User: The target is a topology modulation protein from Bacillota, possibly one domain of it. Where does this 63-residue minibinder sit?

Target: MKIAIIGHSGSGKSTLARFLGQHYHCEVVHLDQLHFSSNWQERSDHDMIADLSTCLLKQDWIIEGNYANCLYEERMSEADHIIYVNFSRFHCLYRAFKRYLNYRGKTRPDMADNCQEKFDVAFVKWILLDGRSRNQLKKYQSVVQKYPHKTIVLTNQKQLSHYMNTIN

Starting binder: SFPALLMDLFSGGPGEEENARRIMRRLKELGQAALDALMAFFKENARMFSATFGDEYDEEFFN

Predicted structure:
């Protein structure tokens, strides 16, 4: 079983990935944990790709995150199921704020160690605008168009909850 | 006012991208004060947003 989860920042990809990991008894790879090291330092693409390549050799995997420069086509092609969490920008912003309140001064379980949660103007801009540029939207749309038979698009909490209840 | 603008934009007005650009313009103009107002707005209206988006409300996050 190979599951790829993509979608906007603040959409709940990591929570869905952990739910699926528990349901299928499968280790979850959070790409942010491969991309960042301590204190929000970014690892090189080469180092991230090396770790991700090892993950892809496993017979079963759940990988959540975008990172289109890091084996993106390989992940989408090899996945048995692709889940695109396409929540609205204002919903994602509200969820990101709630996450910030929950993890103030802490590191999320789906992030690299010692990366304190922040809610600043730059992050708000990323959620509302930069992460939804024409090029970013084209990348999501390309996956849906190329793999329509194995891609599920979830656009709101009702759809996400229904999906999770159907599996449970 | 900025709180009134936020209420209008999040209550389902037209052009989600246009509303996002209006919010970002105010954040650029007013800096930290606008960000603090946005966070206060979310806290004050958390029950409404949780209901609107179908998310669970957790009072402990907002106390």
């Amino acid at each position: 079983m190979k599951i790829a989860i993509i979608g906007h920042s603040g959409s709940g990809k990591s929570t869905l990935a952990r739910f699926l990991g528990q349901h299928y008894h499968c280790e979850v790879v959070h790409l942010d944990q491969l991309h960042f090291s301590s204190n929000w330092q970014e690892r090189s693409d080469h180092d991230m790709i090396a770790d991700l390549s090892t993950c892809l050799l496993k017979q079963d995997w759940i990988i959540e995150g975008n990172y289109a420069n890091c084996l993106y086509e390989e992940r989408m092609s090899e996945a048995d199921h692709i889940i695109y969490v396409n929540f609205s920008r204002f919903h994602c912003l509200y969820r990101a704020f709630k996450r910030y309140l929950n993890y103030r001064g802490k590191t999320r379980p789906d992030m690299a160690d010692n990366c304190q949660e922040k809610f600043d103007v730059a992050f708000v801009k990323w959620i509302l605008l930069d992460g939804r540029s024409r090029n970013q939207l084209k990348k999501y749309q390309s996956v849906v168009q190329k793999y329509p038979h194995k891609t599920i698009v979830l656009t709101n909490q009702k759809q996400l909850s229904h999906y999770m209840n159907t599996i449970n | 006012s900025f709180p009134a603008l936020l209420m209008d934009l999040f209550s389902g007005g037209p052009g989600e991208e246009e509303n996002a650009r209006r919010i970002m313009r105010r954040l650029k103009e007013l800096g930290q004060a606008a960000l603090d107002a946005l966070m206060a707005f979310f806290k004050e209206n958390a029950r409404m947003f949780s209901a609107t988006f179908g998310d669970e409300y957790d009072e402990e996050f907002f106390n």

Model: It covers a mostly helical site, chiefly target residues 88–104 and 119–129. All structures and binding effects here come from prediction, not laboratory measurement.

User: Would A46Y in the binder likely compromise its hold?

Model: Unlikely; the predicted hold stays about the same. This helix 3 position hydrogen-bonds to target Y94 through its backbone, which either residue supplies. The starting binder remains the working design.

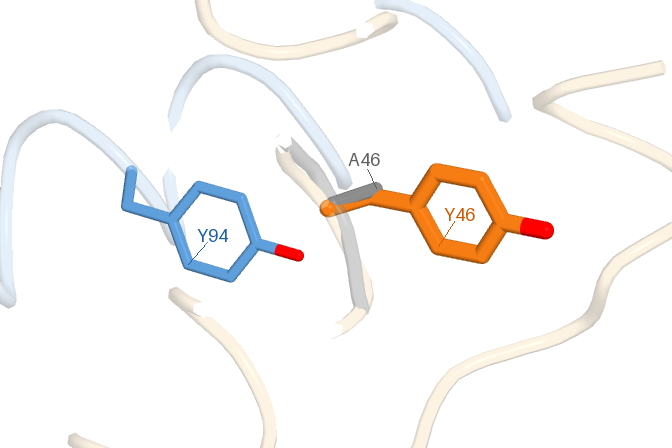
A46Y beside target Y94, with the old side chain gray, the new one orange and target residues blue. These views use one predicted model apiece and draw its polar contacts as dashes; a bond that most other predictions lack is treated as absent in the text.

User: Would you expect E17W/F53Q to loosen the hold?

Model: Yes, the predicted hold loosens greatly. In helix 2, W17 gains packing against target R89, L129 and R132. In helix 3, however, F53 lies against target F90, H91 and Y94, and glutamine keeps only H91. Losing that aromatic cluster may outweigh the gain.

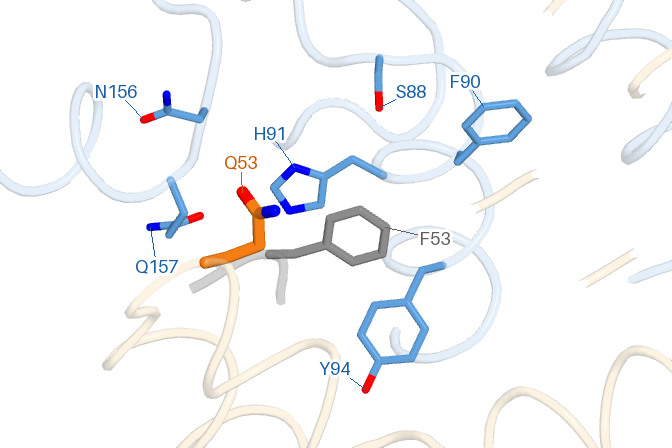
F53Q with target F90, H91 and Y94.

User: Is it true that E16W/D55N would leave binding unaffected?

Model: No, predicted binding drops sharply. In helix 2, W16 still meets target F90 but loses glutamate's salt bridge to target R89. Loop residue D55 hydrogen-bonds to target H91 and pairs with target R95 and K98, whereas neutral asparagine makes no lasting contact. Removing acids probably suits this basic surface poorly.

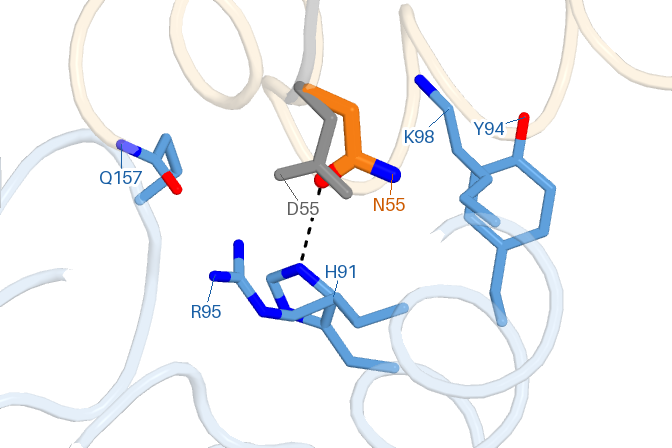
D55N with target H91, R95 and K98.

User: Does the F42K mutant hold on as well as before?

Model: No, it is predicted to hold far less well. F42, in helix 3, rests against target L93, Y94 and F97. The mutant cannot be placed reliably, but burying a charge in that hydrophobic patch is plausibly costly.

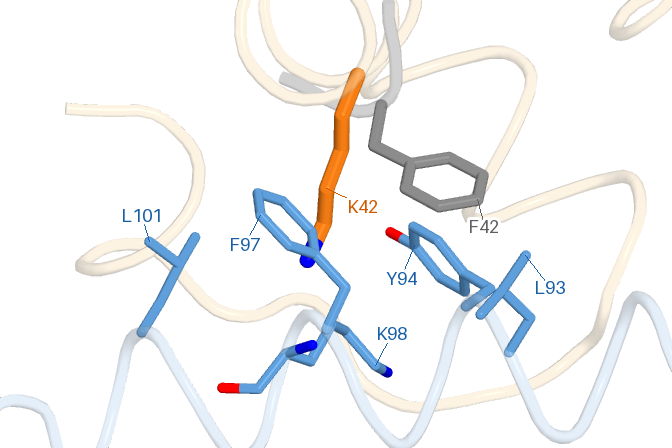
F42K laid onto the earlier pose, with target L93, Y94 and F97.

User: Gain, loss or no change from L27Q/F53Q?

Model: A large predicted loss. L27 in helix 2 normally touches target V124, while F53 meets the target's aromatic cluster. No dependable pose emerges, so the cost of making both polar is only an inferred explanation.

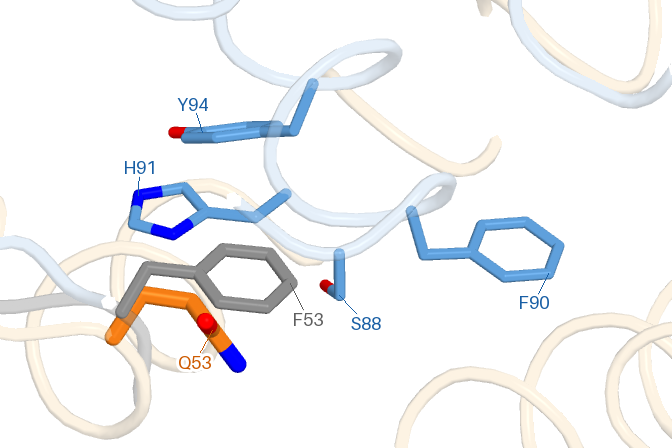
F53Q with target S88, F90, H91 and Y94.

User: Would I23L likely compromise the hold?

Model: Unlikely; the modelled hold is about the same. In helix 2, leucine settles against target L128, which isoleucine only grazes, but binder L38 loses target V124. These may cancel, and I23 stays.

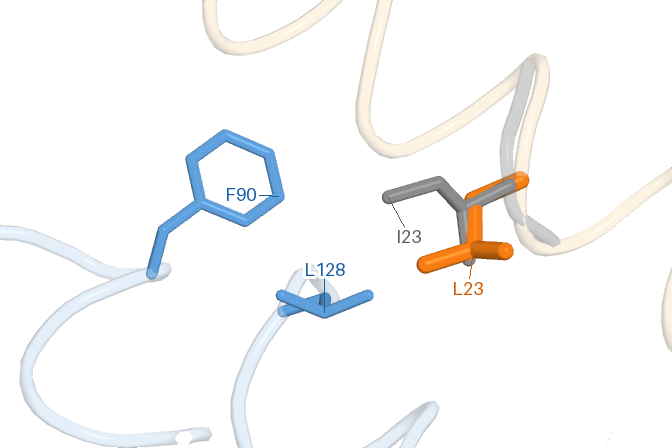
I23L with target F90 and L128.

User: Would you expect L35F/L38V to loosen it?

Model: Yes, greatly, in the prediction. Both sit in helix 3. F35 keeps leucine's contacts with target F119, D120 and V121, while the shorter V38 no longer reaches target V124. Lost reach, added bulk or both could be responsible.

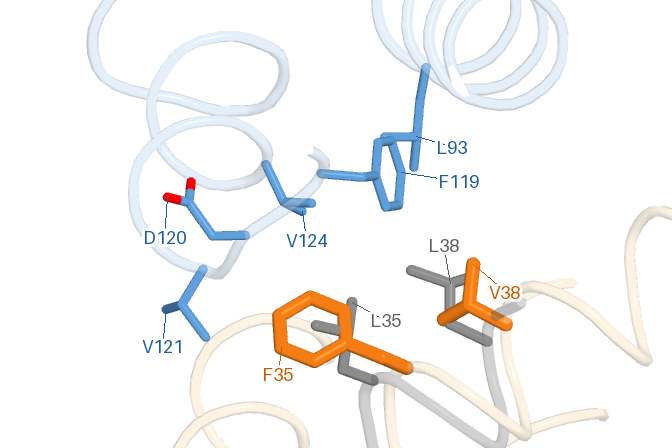
L35F/L38V with target F119, D120, V121 and V124.

User: Is it true that L35I/A46E would leave binding unaffected?

Model: No, computed binding drops. I35 keeps the same partners, but E46 loses the backbone hydrogen bond to target Y94. The pose shifts, and binder S50 and D55 lose their hydrogen bonds too. Either change might disturb how helix 3 sits.

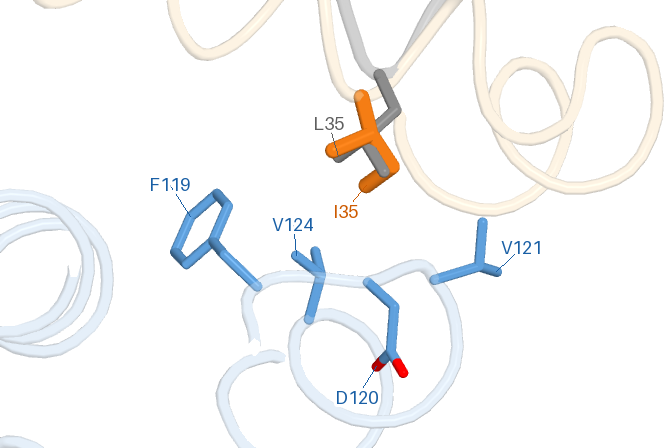
L35I with target F119, D120 and V121.

User: Does the E17V/F53A mutant hold on as well as before?

Model: No, it is predicted to hold less well. Position 17 remains marginal, while alanine gives up F53's packing against target F90, H91 and Y94, the likelier cause. The working design is still the starting binder.

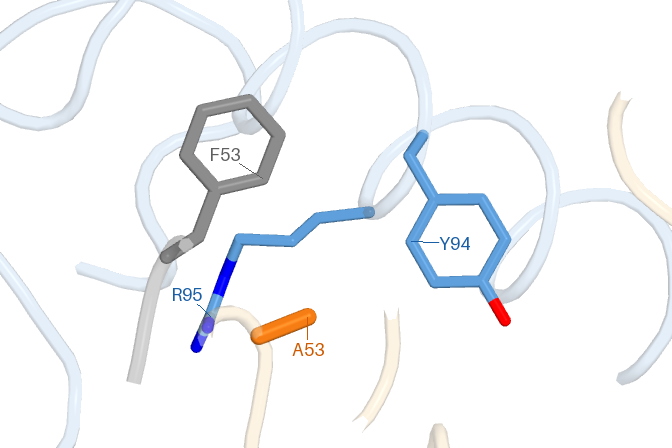
F53A with target Y94 and R95, the old binder laid onto the new pose.

User: Gain, loss or no change from F42M/D55E?

Model: A predicted gain, and this becomes the working design. Flexible, hydrophobic M42 keeps target Y94 and F97 and trades target L93 for F119. The longer E55 preserves aspartate's hydrogen bond and salt bridges while adding packing against target Y94 and R95. Either change could supply the benefit.

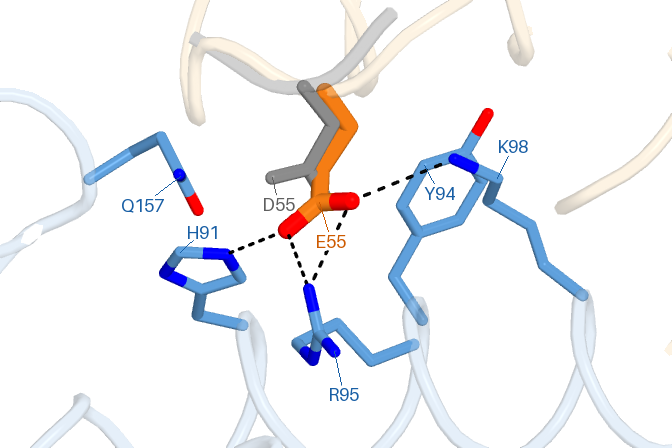
D55E with target H91, Y94, R95 and K98.

User: Would F49I/F61L likely compromise the hold?

Model: Unlikely; the predicted hold tightens, and both changes carry forward. I49 in helix 3 keeps target Y94. In the loop, F61 meets only target N102, whereas leucine also reaches target K98 and L101. That broader fit may outweigh a few contacts lost nearby, though neither change is tested alone.

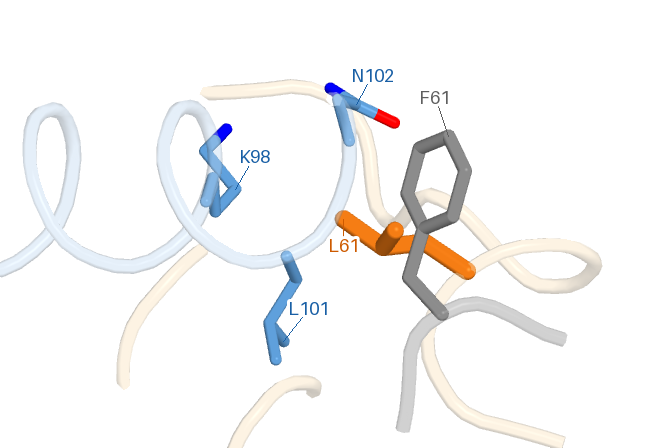
F61L with target K98, L101 and N102.

User: Would you expect R21W/S50V to loosen it?

Model: Yes, the modelled hold loosens greatly. In helix 2, W21 loses arginine's packing against target L129. In helix 3, valine lacks the hydroxyl that lets S50 hydrogen-bond to target Y94. The binder adopts a different pose, possibly because of either loss.

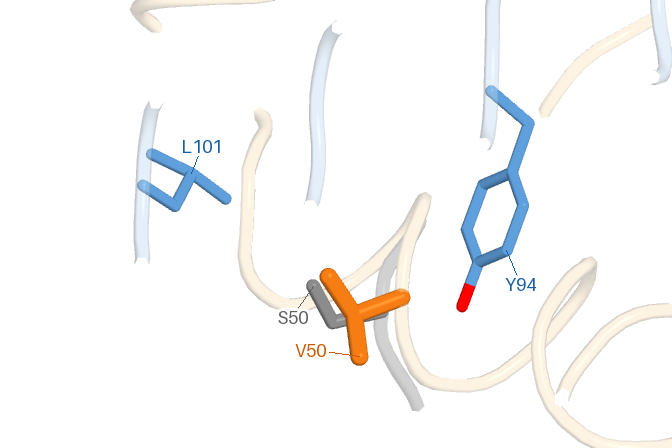
S50V with target Y94 and L101, the old binder laid onto the new pose.

User: Is it true that E16M/G54Q would leave binding unaffected?

Model: Yes, predicted binding is essentially unaffected. M16 gives up the salt bridge and hydrogen bond to target R89. In possible compensation, loop residue Q54 bonds to the backbone of target K158, and the backbone of binder G15 bonds to target R89. Neither change is kept.

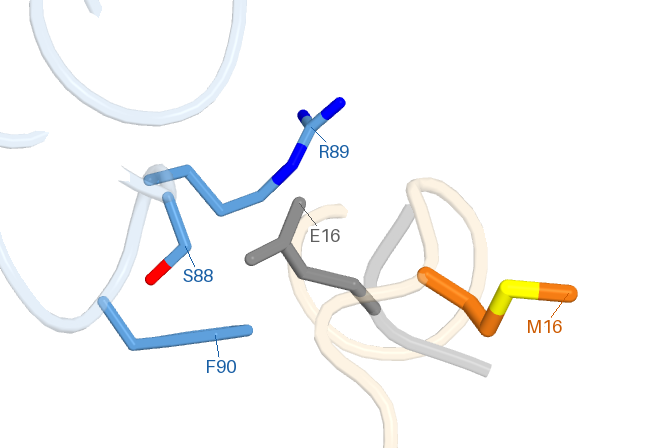
E16M with target S88, R89 and F90.

User: Does the L9M mutant hold on as well as before?

Model: Yes, and it is predicted to hold better, so M9 joins the working design. Both side chains lie against target F90 from helix 1. With methionine, binder F10 also meets that ring while binder N19 loses it, suggesting a better hydrophobic fit.

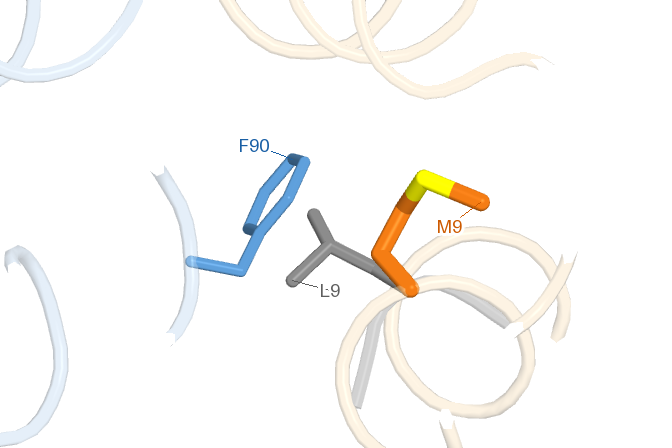
L9M with target F90.

User: Gain, loss or no change from L27Y/L35M?

Model: A predicted loss. Y27 meets target V121 instead of V124, and binder M24 also loses target V124, although M35 picks it up. The larger tyrosine may disrupt this aliphatic packing, but methionine could contribute.

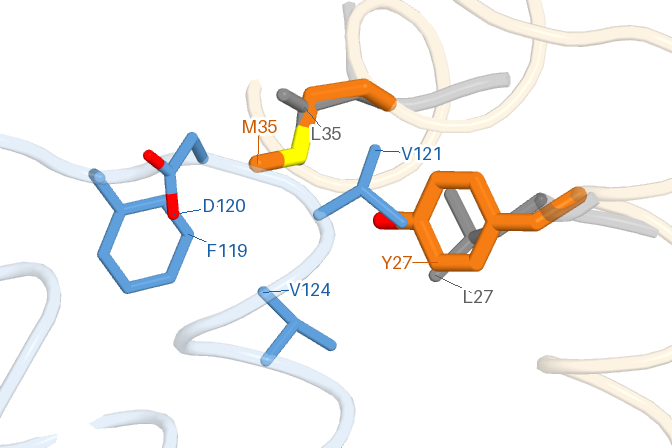
L27Y/L35M with target F119, D120, V121 and V124.

User: Would L38F/F62I likely compromise the hold?

Model: Yes, the predicted hold weakens. F38 keeps target L93 but loses target V124. Loop residue F62 spans target Y94, K98 and L101, whereas isoleucine merely brushes Y94 and L101. Poorer packing at either spot could explain it.

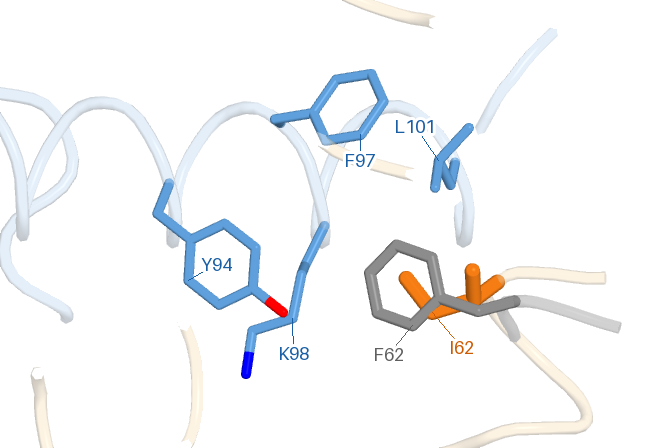
F62I with target Y94, K98 and L101.

User: Would you expect I23V to loosen it?

Model: No, the computed hold is about unchanged. Valine touches target L128 where isoleucine touches target F90, apparently an even trade. The working design keeps I23.

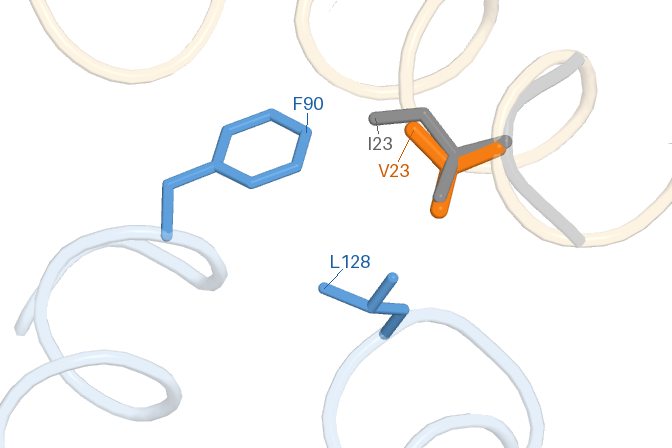
I23V with target F90 and L128.

User: Which design is best overall?

Model: The one carrying L9M/F42M/F49I/D55E/F61L. It is predicted to bind far better than the start, with a confidently modelled interface.

Final binder: SFPALLMDMFSGGPGEEENARRIMRRLKELGQAALDALMAFMKENARMISATFGEEYDEELFN

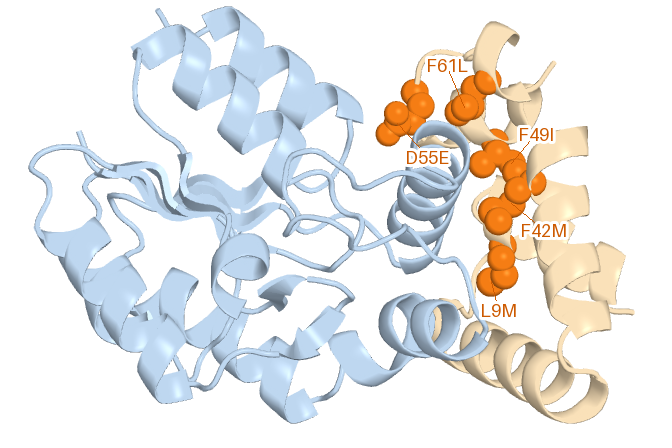
The final complex, with the target pale blue, the binder pale orange and side chains that differ from the start as orange spheres.

User: What does this target want from a binder?

Model: The predictions favor broad hydrophobic packing with a few polar anchors. Around target F90, H91 and Y94, that means binder M9, F10, I49 and an aromatic F53, with M42 reaching from target Y94 to F97 and F119. Aliphatic binder residues M24, L27, L35 and L38 cover the patch around target V121 and V124, while binder L61 and F62 cover target K98 and L101.

The favored anchors are an acid at binder position 55, facing target H91, R95 and K98, and hydrogen bonds from binder S50 and the A46 backbone to target Y94. Binder position 23 accepts similar aliphatic residues, and the E16 salt bridge appears replaceable when other bonds form.

The predictions argue against lysine at binder position 42. With less certainty, because the changes come in pairs, they also disfavor removing the rings at 53 or 62, the charge at 55 or the hydroxyl at 50, and replacing the leucines at 27, 35 and 38.